Engineer: The target is bacterial ribonuclease H: MGDQRVVEIYTDGACSGNPGPGGWGALLRYGRHERELYGGESSPTTNNRMELMAPIKALETLSRPSVVQLYTDSSYVRNGITQWLPRWKANGWQTSAKQPVKNADLWQRLEAAATPHEVEWHWVKGHAGHPDNERADQLAVRGCQEAKG

The starting minibinder is: SREERIRRVLREIRRELVRLERRVRDEMLREEIREIIRAIDAPDPDPDRIQNRLANLIDMIEQSDDMPEEEVRRIVRPLKQLNRALRRLLREQ

Computed backbone of the complex, before any changes:
């Protein structure tokens, strides 16, 4: 296995009310290097959209194909990656009731952002005992606060 | 008091979540329902985080194929109403 390094990515989303103004945050780690990313949305959004934005933005920041360990505490992202996304790709991005898939724009963007990489998803329960996810949460809250003005 | 009203809404949310869990078959959704119930039952519940998680859960249930769309709408309607009430109470600060 040589000297291959793994990019660790910790992500979180935040909203001031749900729906409401939102923020997303990501902590990227590669070797001894760290990078913090965050952003906000002043227009009403949802926490689920911000939970999607964080991994999208983190993956899009990577300059070359990487092996990625990606951490999130979002059950929404977990359900999408493990259950919904394969089904939606097969059926043209519609629900069983023939309605447009909610957040299809971001799901498609996430898939595109992940395609160049080898992404292993890690599902974290909450922030307690997970300092890196706590940092990502703080970045998401910061993004949300700055977007609110 | 506002705090007392928040606790009352959380108790109603809890009751509806227990009913919802009985109807949902998807284990990942059931686990999220239980996590929210545990958050309500915590010694010092965080209503902002609960409001947030409940909105996320409703979206997840509406996107799942766990039960027919009409049944989903009927079951989530009281939760949507309660979560809007909780959101309004939290904004009164």
């Amino acid at each position: 296995m040589g000297d291959q390094r793994v990019v660790e990515i910790y992500t979180d989303g935040a909203c001031s009310g749900n729906p409401g103004p939102g923020g997303w945050g990501a902590l990227l780690r590669y070797g001894r290097h760290e990078r913090e990313l965050y952003g906000g949305e002043s227009s009403p959004t949802t926490n689920n959209r911000m939970e999607l934005m964080a991994p999208i933005k983190a993956l899009e920041t990577l300059s070359r194909p990487s092996v990625v360990q990606l951490y999130t505490d979002s059950s929404y992202v977990r359900n999408g990656i493990t259950q919904w996304l394969p089904r939606w790709k097969a059926n043209g991005w519609q629900t069983s009731a023939k309605q447009p898939v909610k957040n299809a724009d971001l799901w498609q963007r996430l898939e595109a952002a992940a395609t160049p990489h080898e992404v292993e998803w890690h599902w974290v329960k909450g922030h307690a005992g997970h300092p890196d996810n706590e940092r990502a949460d703080q970045l998401a809250v910061r993004g949300c606060q700055e977007a609110k003005g | 008091s506002r705090e007392e009203r928040i606790r009352r809404v959380l108790r109603e949310i809890r009751r509806e979540l227990v009913r919802l869990e009985r109807r949902v078959r998807d284990e990942m959704l059931r686990e999220e329902i239980r996590e929210i119930i545990r958050a309500i039952d915590a010694p010092d519940p965080d209503p902002d985080r609960i409001q947030n998680r409940l909105a996320n859960l409703i979206d997840m249930i509406e996107q799942s194929d766990d039960m027919p769309e009409e049944e989903v709408r009927r079951i989530v309607r009281p939760l949507k109403q309660l979560n809007r009430a909780l959101r309004r109470l939290l904004r009164e600060q």

Analyst: All structures and binding changes here are computed predictions, not observations.

Engineer: The first round is N52R+D59Q. Binder N52 hydrogen-bonds to target N18 and rests against N47, while binder D59 forms a salt bridge with target K102. Good or bad for binding?

Analyst: Very bad, by prediction. The variant has no reliable pose, so its contacts cannot explain why. The starting design remains the template, the one each new round builds on.

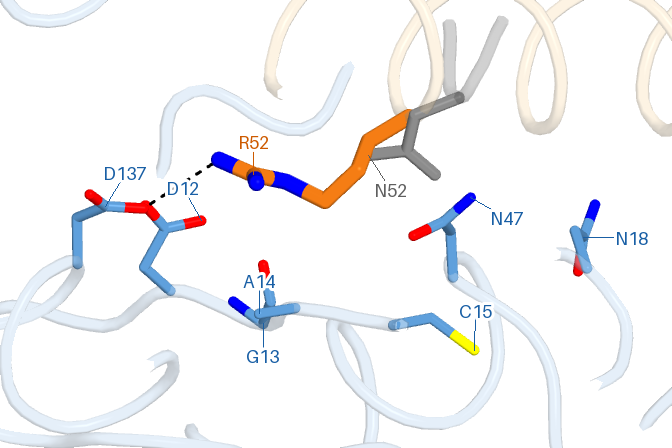
N52R near target N18 and N47, with the old side chain gray, the new one orange and target residues blue. Throughout, dashed lines are the polar contacts of just the one model drawn; the discussion ignores those that don't recur across predictions.

Engineer: Binder Q63 hydrogen-bonds to target Y76 and the K102 backbone and lies against W88; binder S64 grazes target W84. Is Q63W+S64V a stronger binder than the template?

Analyst: No, it is predicted to be far weaker, with no convincing placement on the target. Tryptophan may be too bulky beside those aromatic rings, though S64V could also contribute.

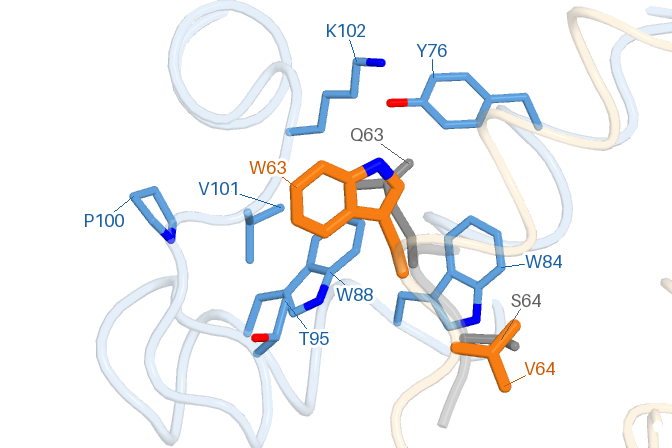
Q63W+S64V beside target Y76, W84, W88 and K102.

Engineer: E32Q+Q63H changes that glutamine again, along with binder E32, which hydrogen-bonds to target S75. Does it leave affinity intact?

Analyst: No, predicted affinity drops sharply. Both new residues keep the old hydrogen bonds, and the histidine also meets target W84. Binder N56 loses its bond to target N47, but the contacts hardly explain so large a drop.

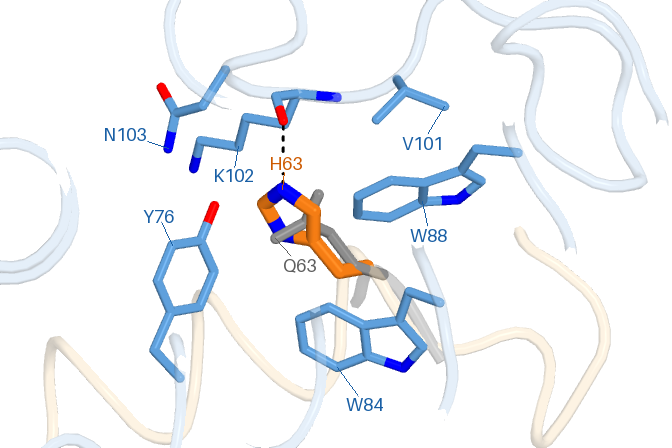
Q63H among target Y76, W84, W88 and K102.

Engineer: Binder D59 pairs with target K102, and binder R87 hydrogen-bonds to the backbone of target P19. Would D59E+R87K make the binder better?

Analyst: Probably, yes; it is predicted to improve and becomes the template. Binder K87 keeps the backbone bond, while E59 trades the salt bridge for contact with target T46 and a hydrogen bond to N48. Glutamate's extra methylene plausibly supplies the reach, though the two edits are not separated.

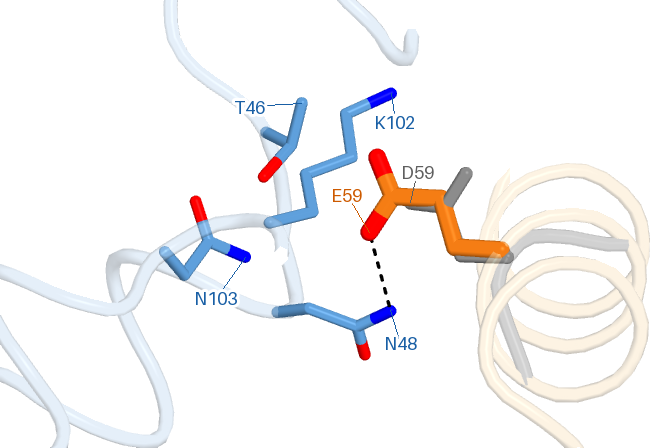
D59E near target T46, N48 and K102.

Engineer: Binder R49 brushes target H127, and binder E59 now reaches target T46 and N48. Good or bad for binding: R49N+E59D?

Analyst: Bad, by a wide predicted margin. Binder N49 makes no lasting contact, and D59 regains target K102 but gives up T46 and N48. Binder N52 also loses its packing against target N18. Shortening either side chain could be responsible.

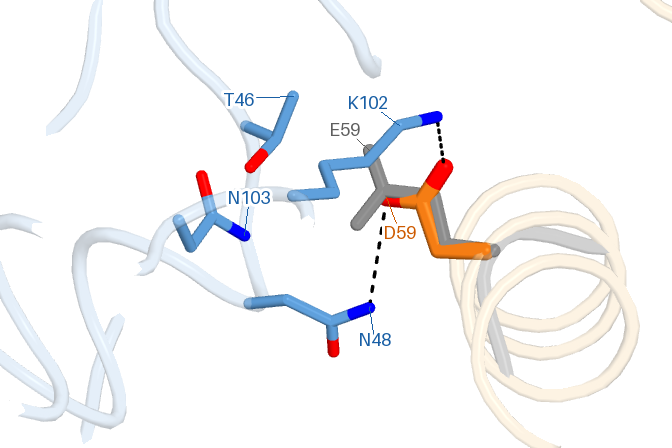
E59D near target T46, N48 and K102.

Engineer: Binder N56 hydrogen-bonds to target N18, N47 and N48, the last also a partner of binder E59. Is N56Y+E59H stronger than the template?

Analyst: No, much weaker in the prediction, and no dependable pose emerges. Two rings may fit poorly among target asparagines that offer closely spaced hydrogen bonds.

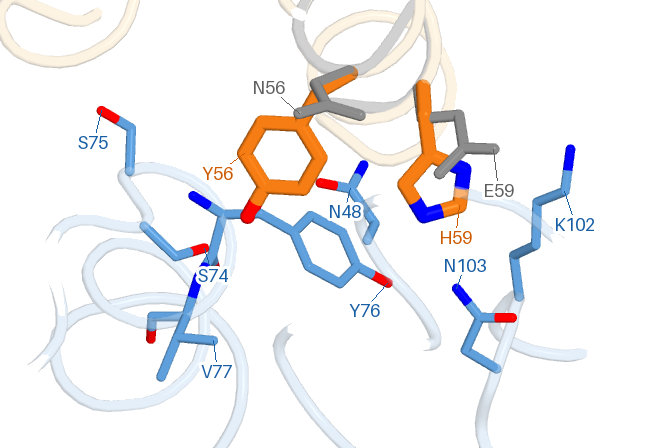
N56Y+E59H laid onto the template's pose, near target N48, S75, Y76 and K102.

Engineer: Binder E32 hydrogen-bonds to target S75, as binder E59 does to target N48. Does E32Y+E59M leave affinity intact?

Analyst: No, computed affinity falls steeply. The tyrosine rests against target S75 and the methionine against T46, N48 and Y76, but both hydrogen bonds disappear. Packing alone seems a poor substitute at these polar sites.

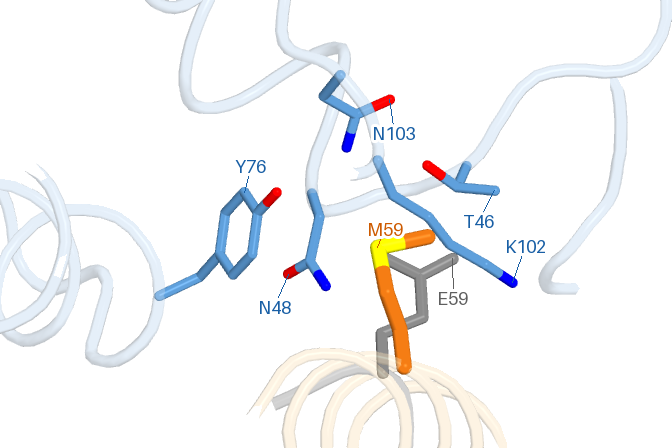
E59M beside target T46, N48 and Y76.

Engineer: Binder M28, in helix 2, lies against target R78, N79 and Q83; binder R91, in helix 4, skims target S16 and G17. Would M28S+R91Y make the binder better?

Analyst: Probably, yes; the prediction improves, and both edits join the template. The serine hydrogen-bonds to target N79 and Q83, and the tyrosine settles against S16 and G17. A hydroxyl may suit those amides, and a flat ring the exposed glycine backbone, but neither edit earns sole credit. Elsewhere, binder E59 gains a salt bridge with target K102, while binder D26 and Q63 lose hydrogen bonds.

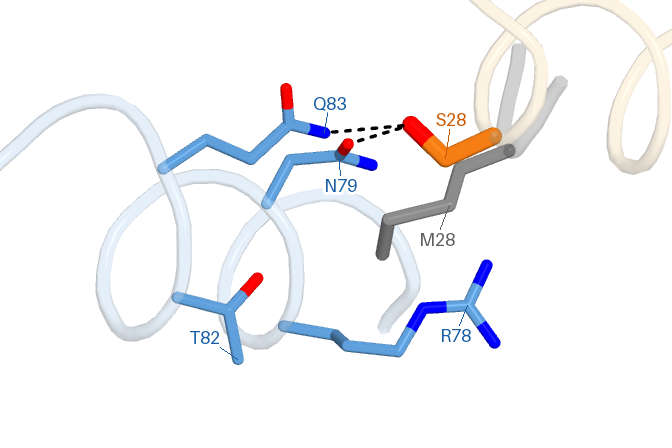
M28S near target R78, N79 and Q83.

Engineer: Binder E31 only grazes target K125, while binder E59 engages target T46, N48 and K102. Is E31D+E59D good or bad for binding?

Analyst: Bad, as modelled. Binder D31 has no stable partner, and D59 keeps only the salt bridge. Aspartate again seems too short to reach target N48, although E31D may share the blame.

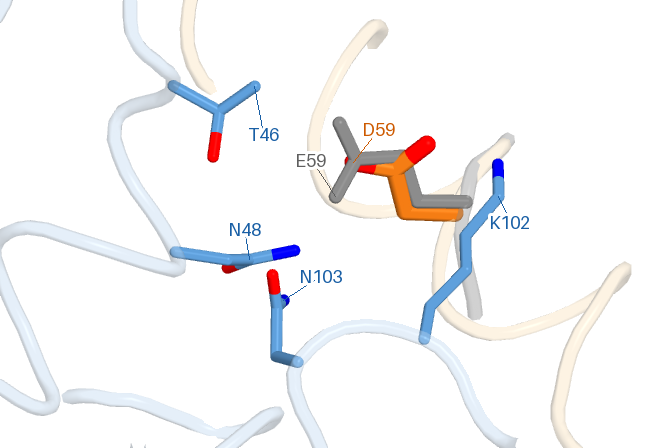
E59D with target T46, N48 and K102.

Engineer: Binder loop residue D26 lightly contacts target N79 and Q83, and binder R49 brushes target H127 and D137. Is D26S+R49L a stronger binder than the template?

Analyst: No, it is expected to be far weaker, and its placement is uncertain. Such faint original contacts do not explain the loss.

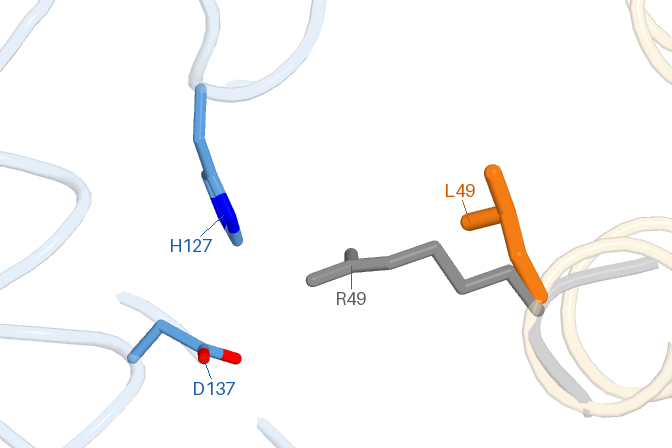
R49L laid onto the template's pose, near target H127 and D137.

Engineer: Binder N56 bonds to target N18, N47 and N48. A helical turn along, M60 nestles against target S75, Y76, N79 and W84. Does N56H+M60W leave affinity intact?

Analyst: No, predicted affinity drops greatly, with no trustworthy pose. Rigid rings replacing a compact amide and a flexible methionine may crowd the middle of helix 3 against the target.

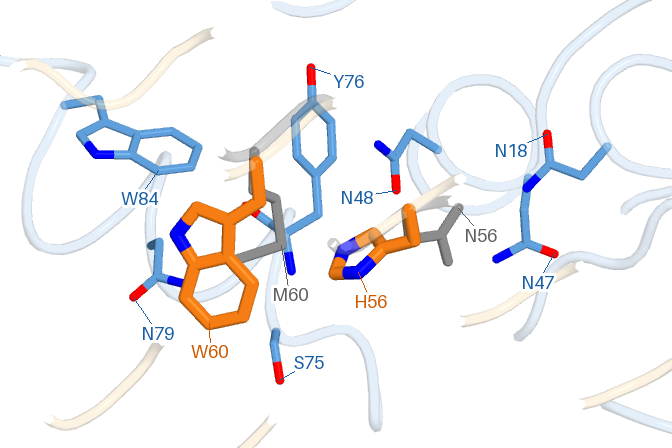
N56H+M60W among target N18, N47, N48, Y76 and W84.

Engineer: Binder A55 sits against target N18. Would A55V alone make the binder better?

Analyst: Probably not; it looks worse in the prediction. Valine touches the same residue and adds no partner. The contacts give no clear cause, but its branched side chain may fit awkwardly or favor the helix less than alanine does.

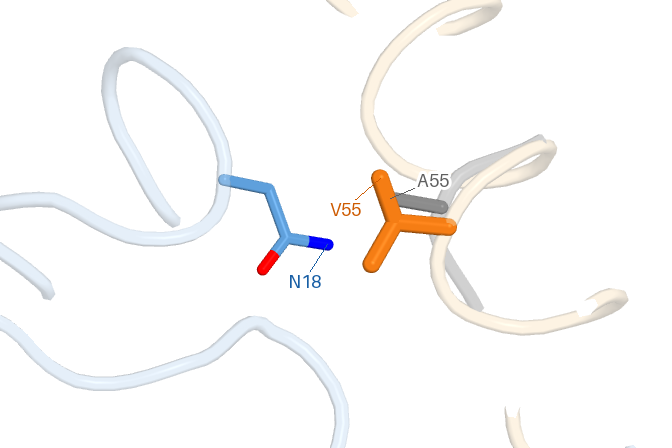
A55V beside target N18.

Engineer: Binder R49 skims target H127 and D137, and binder Y91 covers target S16 and G17. Good or bad for binding: R49E+Y91D?

Analyst: Predicted to be very bad, with no well-defined complex. The glutamate may be repelled by target D137, and aspartate lacks the tyrosine's broad packing surface. Either could matter.

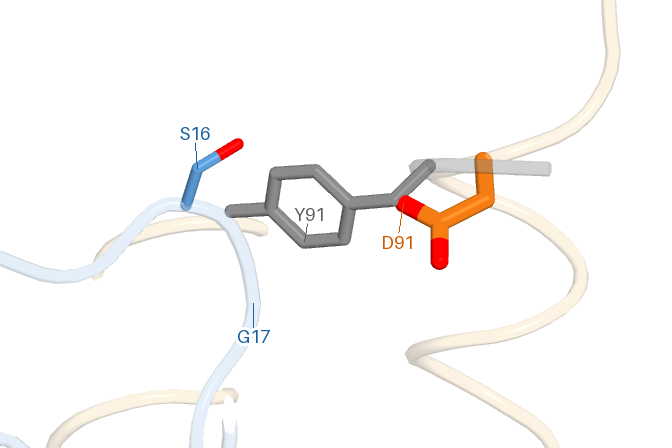
Y91D laid onto the template's pose, beside target S16 and G17.

Engineer: Binder N52 rests against target N18 and hydrogen-bonds to it through its own backbone. Is N52I stronger than the template?

Analyst: No, far weaker by prediction. Isoleucine keeps the backbone bond and touches target N18 and N47, so the contacts do not account for it. Perhaps this polar spot prefers an amide, which can both donate and accept hydrogen bonds, to a branched hydrocarbon.

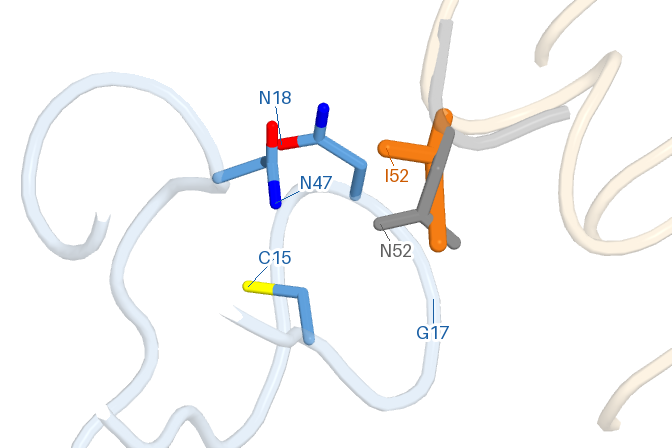
N52I near target N18 and N47.

Engineer: In the current template, binder Q63 just leans on target W88. Does Q63A leave affinity intact?

Analyst: No, predicted affinity actually increases, and this becomes the template. The alanine fits against target W84 and W88, and its backbone hydrogen-bonds to target R87. Binder D65 exchanges its bond to target S96 for contact with that arginine, and binder E69 bonds to the target A97 backbone. A small side chain probably lets this end of helix 3 settle against the tryptophans.

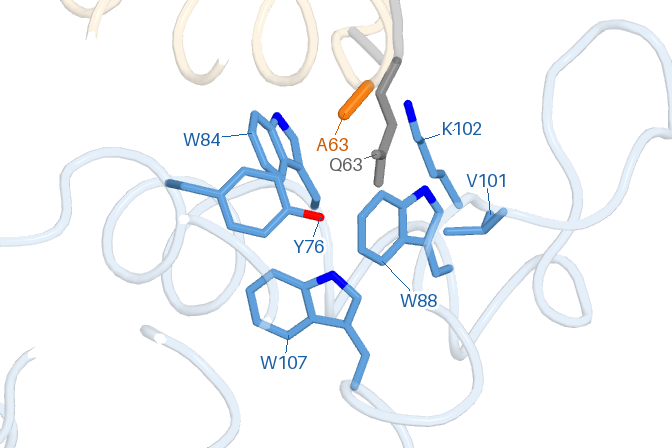
Q63A among target Y76, W84 and W88.

Engineer: Binder A63 now touches those tryptophans, and Y91 still covers target S16 and G17. Would A63L+Y91S make the binder better?

Analyst: Probably not; it looks far worse as modelled. Leucine reaches target Y76, W84 and W88, but the bonds to target R87 and A97 disappear, and the serine finds no steady partner. Extra bulk at binder position 63, the missing ring at 91, or both may be responsible.

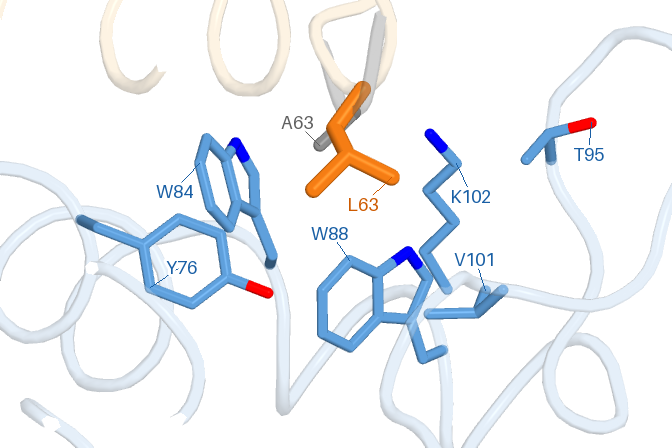
A63L among target Y76, W84 and W88.

Engineer: Binder N52 hydrogen-bonds to target N18, while binder E59 links target N48 and K102. Good or bad for binding: N52K+E59V?

Analyst: Very bad, the prediction says, and no credible pose results. Valine can form neither of the glutamate's polar interactions, and lysine may be too long for the asparagine's site.

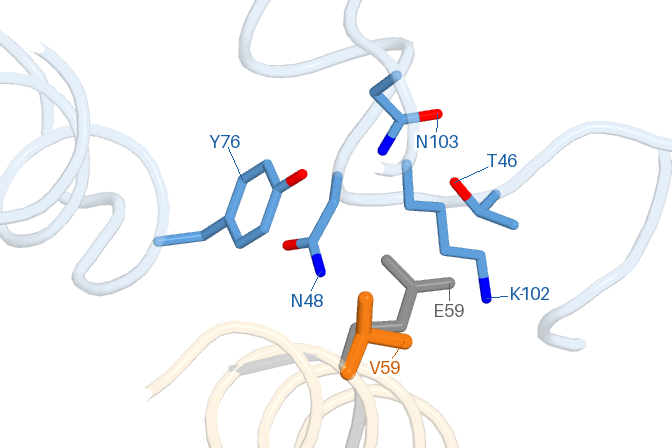
E59V laid onto the template's pose, near target T46, N48 and K102.

Engineer: E59S+K87M replaces that same glutamate and binder K87, which hydrogen-bonds to the target P19 backbone. Is it stronger than the template?

Analyst: No, it is computed to be much weaker. The serine only grazes target N48, and the methionine lies along G17, N18 and P19 without the hydrogen bond. Binder R49 also loses its hold on target H127. The lost polar interactions probably outweigh the added packing.

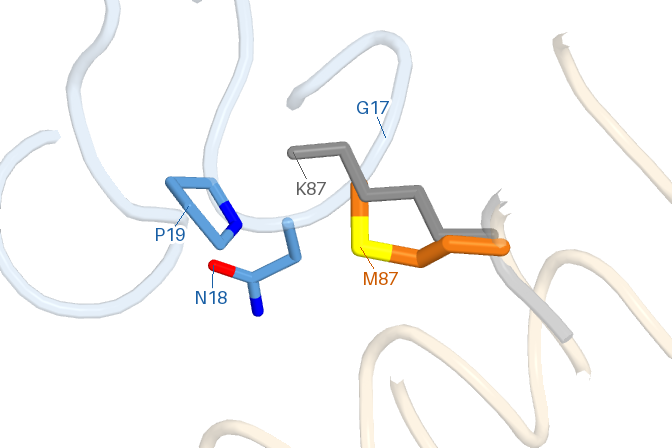
K87M beside target G17, N18 and P19.

Engineer: Which design comes out best overall?

Analyst: The one carrying M28S+D59E+Q63A+R87K+R91Y, predicted to bind far better than the start, with a confidently modelled interface: SREERIRRVLREIRRELVRLERRVRDESLREEIREIIRAIDAPDPDPDRIQNRLANLIEMIEASDDMPEEEVRRIVRPLKQLNRALKRLLYEQ

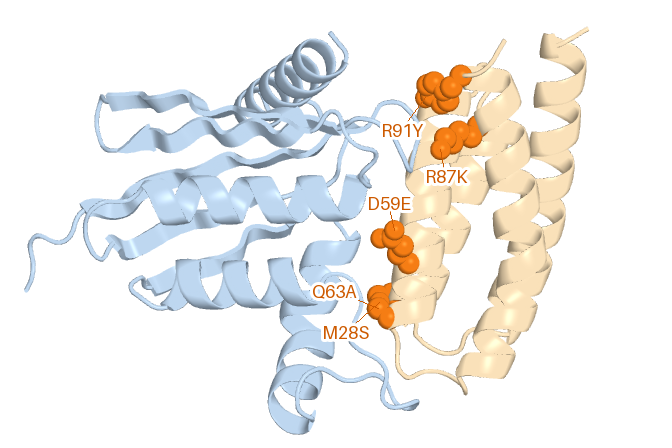
The final complex, with the target pale blue, the binder pale orange and side chains that differ from the start as orange spheres.

Engineer: What does this target want from a binder?

Analyst: The predictions favor an interface carried by binder helix 3. Compact amides at 52 and 56 face the target's asparagine patch of N18, N47 and N48, with alanine preferred to valine at binder position 55. Glutamate at 59 has the length and charge to link target N48 and K102. Where the target turns aromatic, at Y76, W84 and W88, the binder offers a flexible M60 and a small A63.

Around that core, the favored binder has S28 bonding to target N79, E35 pairing with target K125, R49 meeting target H127, and K87 and Y91 along the target loop from S16 to P19. None of these is tested alone.

The predictions disfavor branched hydrophobic residues at binder positions 52 and 55. Less certainly, since the evidence comes from paired edits, they also disfavor rings at 56 and 60, bulk at 63, and giving up R49, E59 or Y91. Trading a hydrogen bond or salt bridge for more nonpolar contact repeatedly accompanies weaker predicted binding.